A binder for this site on the gammaproteobacterial endoribonuclease YbeY had to suit a chemically mixed surface. Its strands displayed acidic and basic side chains close together, while a helix and a long, proline-rich loop offered hydrocarbon and aromatic rings. The problem was to cover the nonpolar parts without stranding charged groups away from water. All structures and binding effects described here were computed, and none was measured.

The target sequence: MEVQRAVAGPALHPPLSDERLRAWALAALAGRRRRAELTLRLVDEPEMVRLNAAFRGRQGPTNVLAFPFEPGLPPGVPMDPPLLGDVVLCLPVALREAWALGRAPHFHLAHLVVHGVLHLLGHDHHEEAEARRMEAAEAQVLQGLGFPHPYGGGAEEQAGAEAGEEAGAGRPAGRGGEARGGSA

The starting minibinder: MTQREALLIVLEKKIKKLESLKRELKEAGFDEDSEEYINVSNEIIKAKVKLDIHIRYVRRVMSQ

The two are predicted to dock like this:
């Protein structure tokens, strides 16, 4: 897994190391894909504003986008491990959301990384049943990392900004999870 | 050749075709506010972002 830092972000304690970011992405892959390659790119707000406009047709930034790998490589190119795609996380937006939600920064960042990776694995939340399956997978991964349940004890009404974005390089699905601390 | 190196080639060709299409739209009288021009411009931005991501990986690996 490749980590790219296009933002200088504030110092966090403990540090937001590449190793920590890789561990979160690996946890999302565990039990779902044994071998995969992906990129996690941390960006500033101006870059995310451009990407959100280009990929989703929306003004302003968002917290995370996922770009699935598009088929079309020449024949004979080795696909092992398969490249799943790219996750682009806006660090300033994510940190403001963590503050607004009263979440520890590492918990919120891990949630967004896991969310983005699950999108690359083909998880979706366009439909309610798909959303519940994706939320259950997110919770399983995050709790396995030692974080709280991301949707709290009262999963249906918890407040929060519109978090994760189905960013499959395209259309926002609209969510706000009723379980996501839904004050968005 | 790796997946990321192959993807660089594909993305460079895609960007070249999209830049050509953008030029053709301008010559055909589409302005920068037209949906057609905006859509092509957005596809160029998307492809350039992916290209930048994979160039950075390849350069990092080659510098080791």
């Amino acid at each position: 897994m490749e980590v790219q830092r296009a933002v200088a972000g504030p110092a966090l304690h403990p540090p937001l190391s590449d190793e920590r970011l890789r561990a979160w992405a690996l946890a999302a892959l565990a039990g779902r894909r044994r071998r995969a390659e992906l990129t996690l790119r941390l960006v500033d707000e101006p870059e995310m504003v451009r990407l959100n406009a280009a990929f989703r047709g929306r003004q302003g930034p968002t917290n995370v986008l996922a770009f699935p790998f598009e088929p079309g490589l020449p024949p004979g190119v080795p696909m092992d491990p398969p490249l799943l795609g790219d996750v682009v996380l806006c660090l300033p937006v994510a940190l403001r959301e963590a503050w607004a939600l009263g979440r520890a920064p590492h918990f919120h960042l891990a949630h967004l990384v896991v969310h983005g990776v699950l999108h690359l694995l083909g998880h979706d939340h366009h439909e309610e049943a798909e959303a519940r399956r994706m939320e259950a997978a997110e919770a399983q991964v995050l709790q396995g990392l030692g974080f709280p349940h991301p949707y709290g004890g009262g999963a249906e009404e918890q407040a929060g900004a519109e978090a994760g974005e189905e960013a499959g390089a395209g259309r926002p699905a609209g969510r706000g999870g009723e379980a996501r601390g839904g004050s968005a | 050749m790796t997946q990321r190196e192959a993807l660089l080639i594909v993305l460079e060709k895609k960007i070249k075709k999209l830049e050509s299409l953008k030029r053709e739209l301008k010559e055909a009288g589409f302005d920068e506010d037209s949906e057609e021009y905006i859509n092509v411009s957005n596809e160029i931005i998307k492809a350039k972002v992916k290209l930048d991501i994979h160039i950075r990986y390849v350069r990092r690996v080659m510098s080791q």

The binder met the target with two helices. Each round made substitutions in the parent, meaning the best design so far, and compared the variant with it.

## Round 1: D52E

The binder's D52, on helix 2, formed a salt bridge with the target's R41. Lengthening it to glutamate left the ranking essentially unchanged, and the parent stayed. E52 made the same bridge, suggesting that the flexible arginine could meet a carboxylate at either reach.

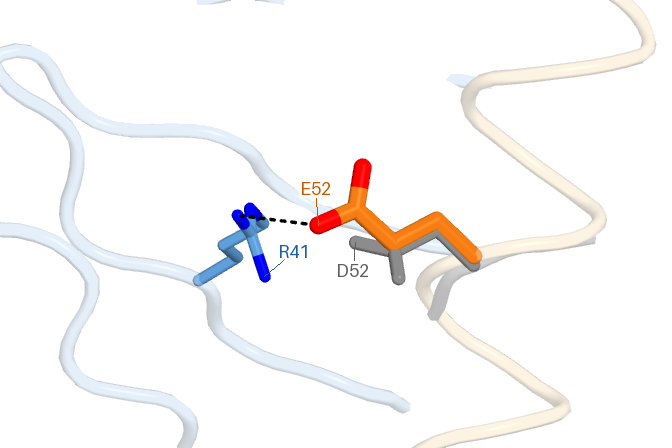
D52E beside the target's R41, with the old side chain in gray, the new one in orange and target residues in blue. Here and below, any dashes link polar atoms that lie close in one sampled model; only those that persist from model to model count as bonds in the text.

## Round 2: R60K

Farther along helix 2, R60 paired with the target's E2. With lysine there, the modelled interaction was about as strong, so the parent was kept. K60 preserved the salt bridge, though it also lay near the target's like-charged R22. Either positive group seemed adequate.

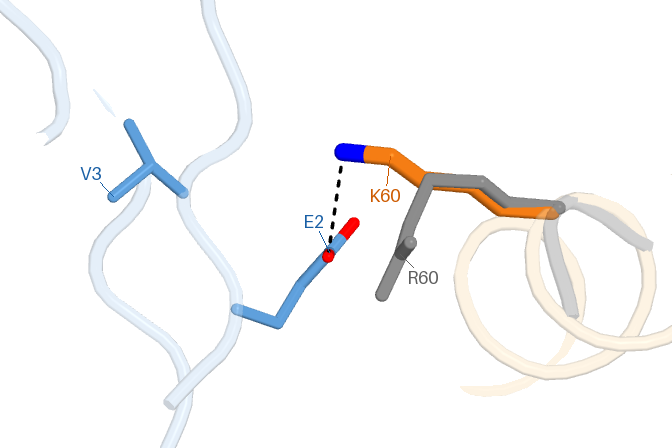
R60K with the target's E2 and V3.

## Round 3: L7K/I45V

L7 on helix 1 rested against the target's F69 and L73, and I45 on helix 2 touched its A54. The double substitution ranked far lower, and no reliable binding arrangement emerged. Putting a charge against nonpolar loop residues was a plausible cause, but shortening I45 may also have contributed.

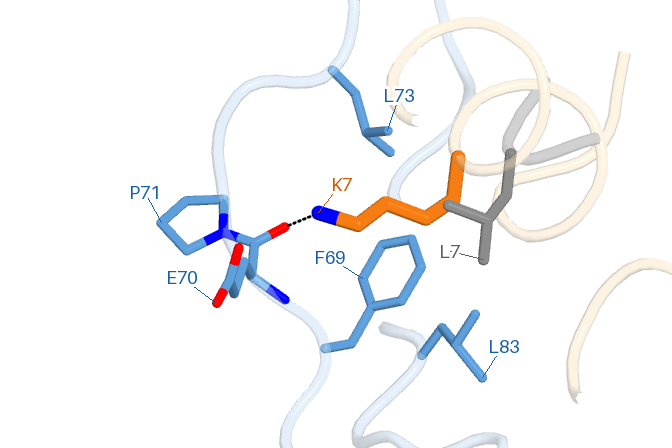
L7K with target loop residues including F69, L73 and L83.

## Round 4: Q3E/R56H

The binder's Q3 lay against the target's L73, P78, M79 and P82 and hydrogen-bonded to the backbone of P81 and L83. R56 touched the target's Q4, near its like-charged R41. This pair was predicted to impair binding severely, and the binder could not be placed with confidence. Glutamate lacks glutamine's side-chain hydrogen-bond donor, which may have mattered, although the histidine's share was unknown.

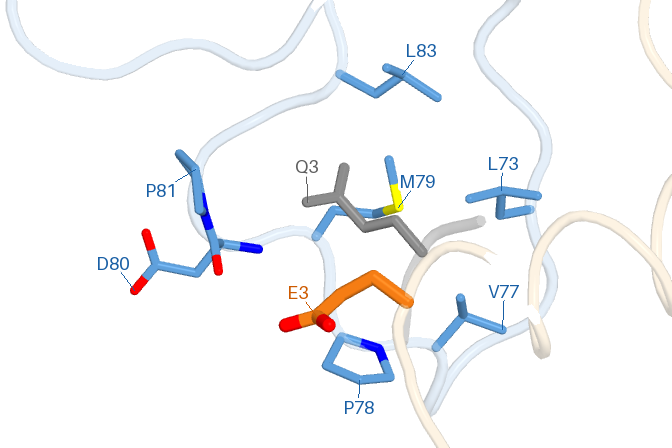
Q3E in the target loop around M79, P81 and L83.

## Round 5: Q3P/N42S

Here the loop-binding Q3 was replaced along with N42, which touched the target's A54. The variant ranked lower and had no dependable pose. Proline likewise could not donate glutamine's hydrogen bonds, while serine might have fallen short of A54. The two effects could not be separated.

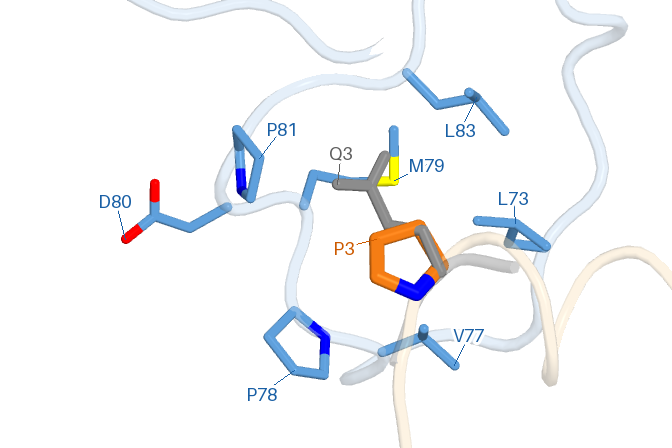
Q3P near the target's P78, M79, P81 and L83.

## Round 6: K14Y/I53M

K14 on helix 1 had no consistent target partner. I53 sat against the target's T39, R41 and D86, with a backbone hydrogen bond to its Q4. The modelled interaction became much weaker, and the pose was uncertain. Disturbing the well-surrounded I53 was the likelier explanation, though this round alone could not show it.

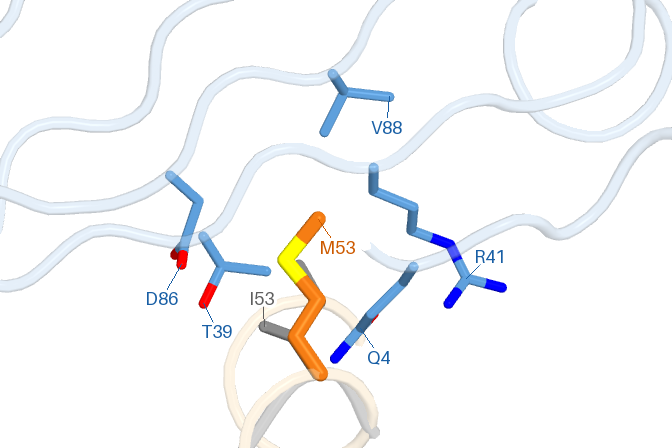
I53M among the target's Q4, T39, R41, D86 and V88.

## Round 7: K46I

The binder's K46 lay across the target's A54 and F55 and hydrogen-bonded to the backbone of A54. Isoleucine was predicted to improve binding greatly, and this variant became the parent.

I46 gave up the hydrogen bond but kept both packing partners and added the target's F67. Elsewhere, the binder's A6 lost touch with the target's L73. A branched hydrocarbon probably suited this aromatic patch better than lysine, whose charged tip is costly to shield from water.

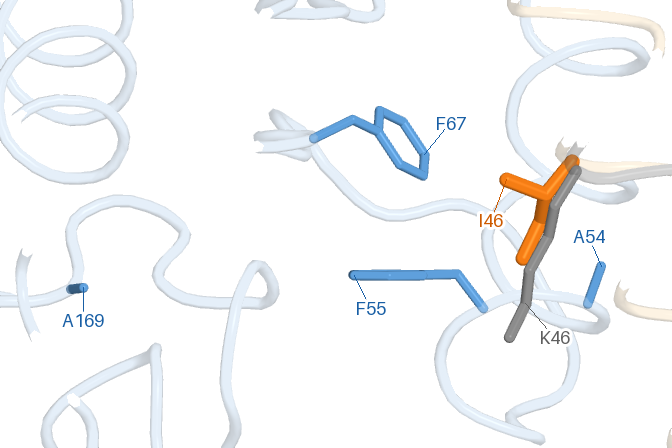
K46I against the target's A54, F55 and F67.

## Round 8: I53M

This time I53, seated on the target's T39, R41 and D86, was changed alone. The variant ranked far below the new parent. M53 retained the backbone hydrogen bond and touched the target's Q4, R41 and D86, but no longer T39. Isoleucine's compact, branched shape seemed to fit these strands in a way that a flexible, unbranched chain did not.

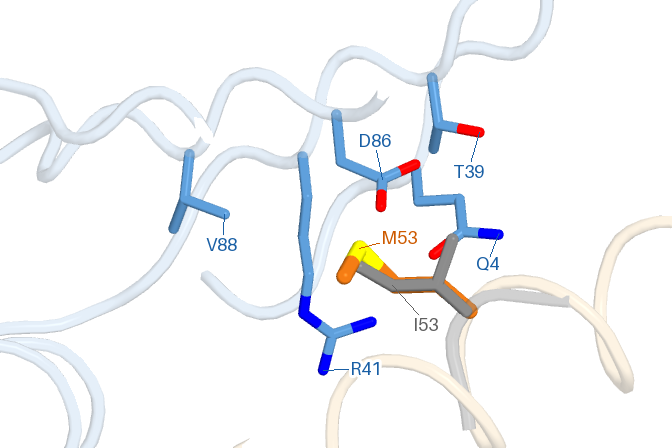
I53M with the target's Q4, T39, R41 and D86.

## Round 9: V10W/I53T

V10 on helix 1 touched the target's L73, while I53 held its place on the strands. Changing both made the modelled interaction far weaker and left no trustworthy pose. Threonine is branched but smaller and more polar than isoleucine, and tryptophan might have crowded the loop. Either could have been responsible.

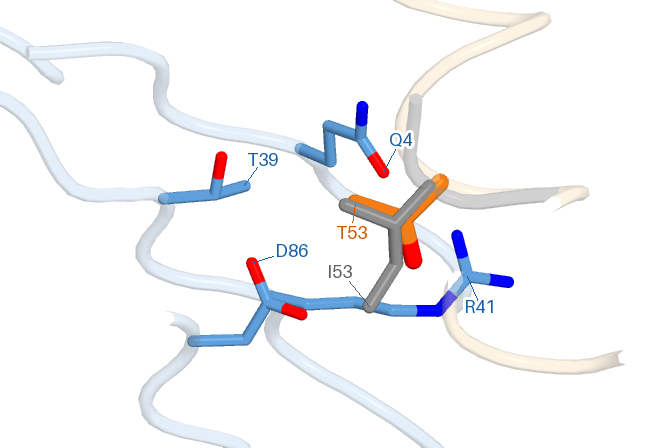
I53T facing the target's Q4, T39, R41 and D86.

## Round 10: K14H/I45R

In the current parent, K14 formed a salt bridge with the target's E70, and I45 still touched its A54. The substitutions were predicted to impair binding sharply. H14 found no steady partner, and R45 lay against the target's A54 and R50. The binder's A6 regained L73, but its K50 also lost a bridge to E70. The missing bridges and the meeting of two arginines were both plausible costs.

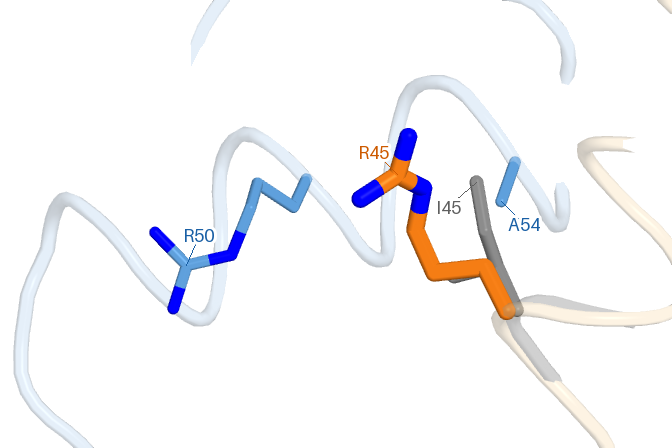
I45R beside the target's R50 and A54.

## Round 11: Y57F

The binder's Y57 leaned on the target's E2. Removing its hydroxyl lowered the ranking. F57 still touched E2, but contacts disappeared elsewhere: binder R4 with target L83, binder K14 with target E70, and binder I46 with target F67. The hydroxyl may have suited the polar surroundings, though the local contacts did not explain the decline.

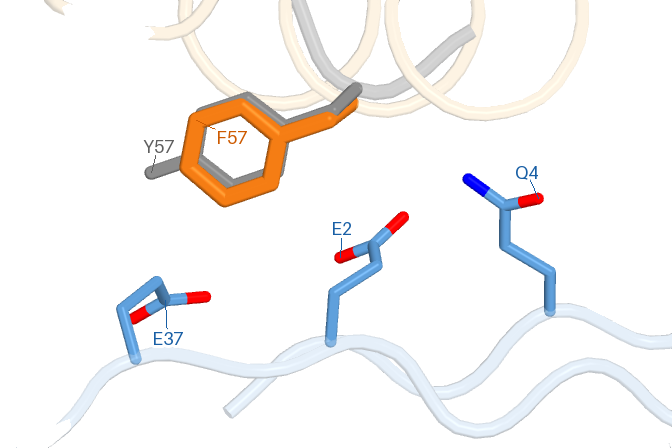
Y57F near the target's E2, Q4 and E37.

## Round 12: R60E

This substitution reversed the charge of R60, the salt-bridge partner of the target's E2. The modelled interaction got much weaker. E60 placed one carboxylate near another, and the binder's R4 lost contact with the target's L83. Since lysine had been tolerated, positive charge appeared to be what this position needed.

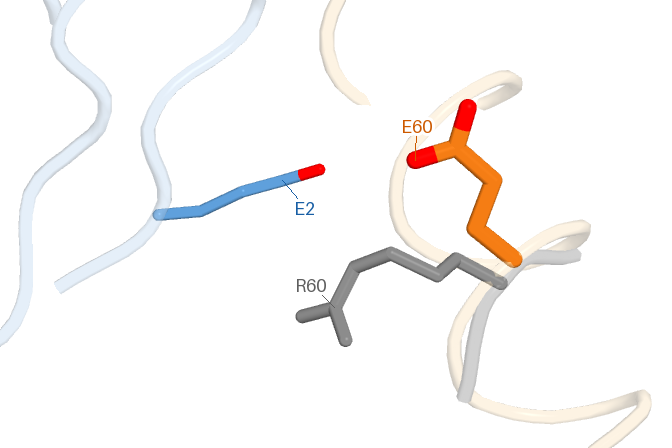
R60E opposite the target's E2.

## Round 13: M1A

The binder's first residue, M1, only grazed the target's V77 and P78. Trimming it to alanine was predicted to impair binding. A1 made no lasting contact, the binder's T2 gained one with P78, and its K14 and K50 both lost their bridges to the target's E70. A small shift in pose was possible, but the cause remained unclear.

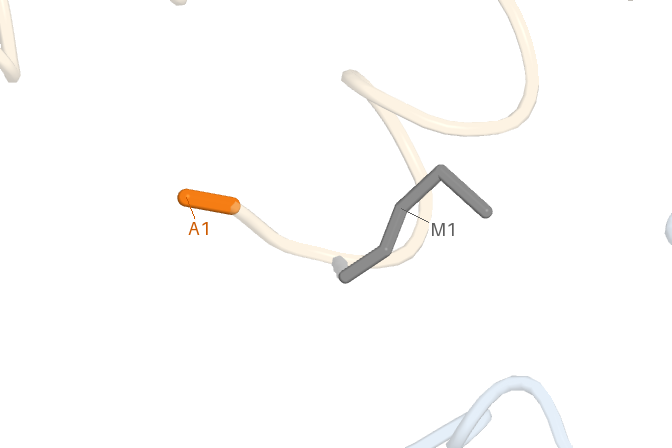
M1A with the old binder laid onto the new pose and no target residue close enough to draw.

## Round 14: K50E/R56N

The binder's K50 touched the target's F67 and paired with its E70, while R56 lay against its Q4. The variant ranked far lower. E50 had no regular partner, and N56 merely brushed the target's E2, Q4 and R41. The binder's R4 and K14 also lost L83 and E70, respectively. Reversing a charge near E70 probably hurt, but the shorter residue at 56 could have too.

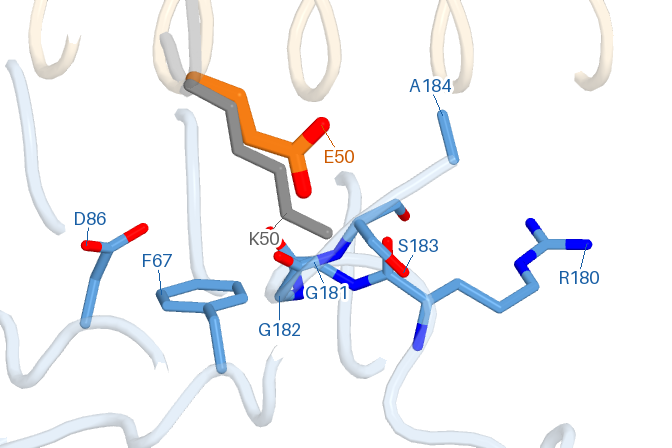
K50E with target residues including F67 and D86.

## Round 15: L21K/V49L

L21 on helix 1 had no steady target contact, and V49 on helix 2 touched the target's L51. Together, the substitutions strengthened the modelled interaction, and both were carried forward.

K21 remained without a partner, whereas L49 reached the target's R41 and F67 as well as L51. The binder's I53 gained packing against the target's Q4, although its Q3 and R4 lost contacts with L83 and its K50 lost the E70 bridge. Fuller coverage by leucine was the likely benefit, but it was not tested alone.

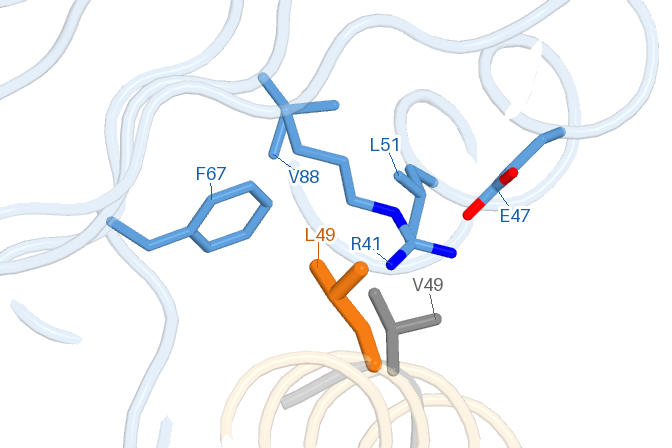
V49L among the target's R41, E47, L51, F67 and V88.

## Round 16: I46K

I46, in contact with the target's A54, F55 and F67, was returned to lysine. The variant ranked lower, so isoleucine stayed. K46 kept A54 and F55 but missed F67. The binder's K50 recovered its E70 bridge, while its I53 stopped packing against the target's Q4. This reversal supported the nonpolar preference inferred in round 7.

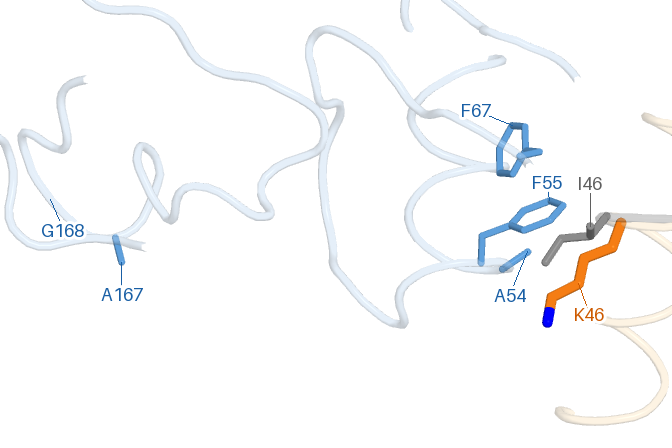
I46K next to the target's A54, F55 and F67.

## Round 17: I46S/D52I

I46 covered the aromatic patch, and D52 paired with the target's R41. Replacing both was predicted to impair binding heavily, and no convincing pose was found. Serine offered little nonpolar surface and isoleucine could not form a salt bridge, so either change could have been costly.

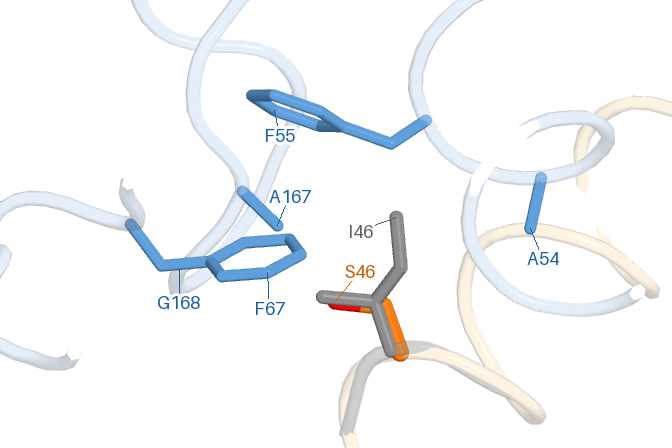
I46S laid onto the earlier design's pose, near the target's A54, F55 and F67.

## Round 18: L8V/I55S

Neither L8 on helix 1 nor I55 on helix 2 made steady contact with the target. The variant ranked higher and became the parent. V8 and S55 were equally free of target partners, so the contacts did not explain the gain. An indirect effect on the binder's helices was conceivable.

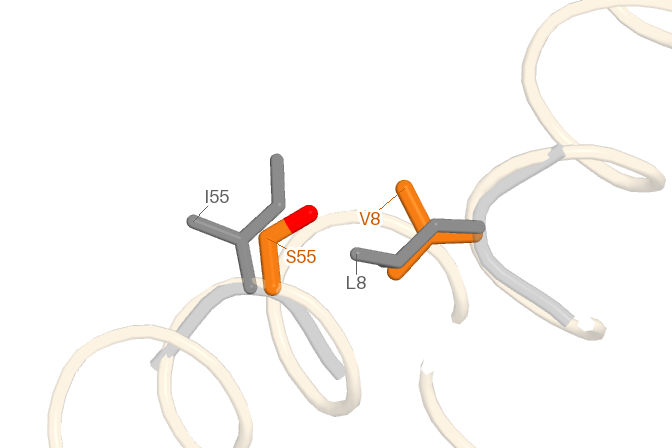
L8V/I55S, with no target residue close enough to draw.

## The design and its target

The best design overall carried L8V/L21K/K46I/V49L/I55S. It ranked far above the start, and its interface was predicted with confidence.

Its sequence: MTQREALVIVLEKKIKKLESKKRELKEAGFDEDSEEYINVSNEIIIAKLKLDIHSRYVRRVMSQ

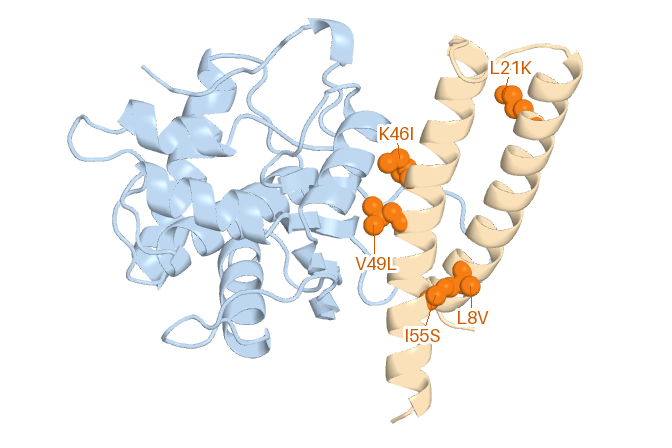
The whole final complex, with the target pale blue, the binder pale orange and side chains that differ from the start as orange spheres.

The predictions favored nonpolar side chains along the middle of helix 2. The clearest case was isoleucine at binder position 46, against the target's A54, F55 and F67. Leucine at 49 extended that surface over L51, though its gain came in a paired substitution. At 53, isoleucine was strongly preferred to methionine over the target's T39, R41 and D86, so shape appeared to matter too.

Around this core, the predictions favored complementary charges: aspartate or glutamate at binder position 52 for the target's R41, and arginine or lysine at 60 for its E2. Tyrosine ranked above phenylalanine at 57. Paired substitutions gave more tentative support to keeping the binder's K50 near E70 and its I45 on A54.

On helix 1, the final model placed Q3 at the target's M79 and the backbone of P81, and L7 on its F69 and L73. Variants changing either ranked lower, though each carried a second substitution. The binder's R4 bonded to the target's E37 and T39 but was never varied.

The predictions argued most directly against lysine at binder position 46, methionine at 53 and a negative charge facing the target's E2, and less certainly against placing charges on the nonpolar parts of its loop.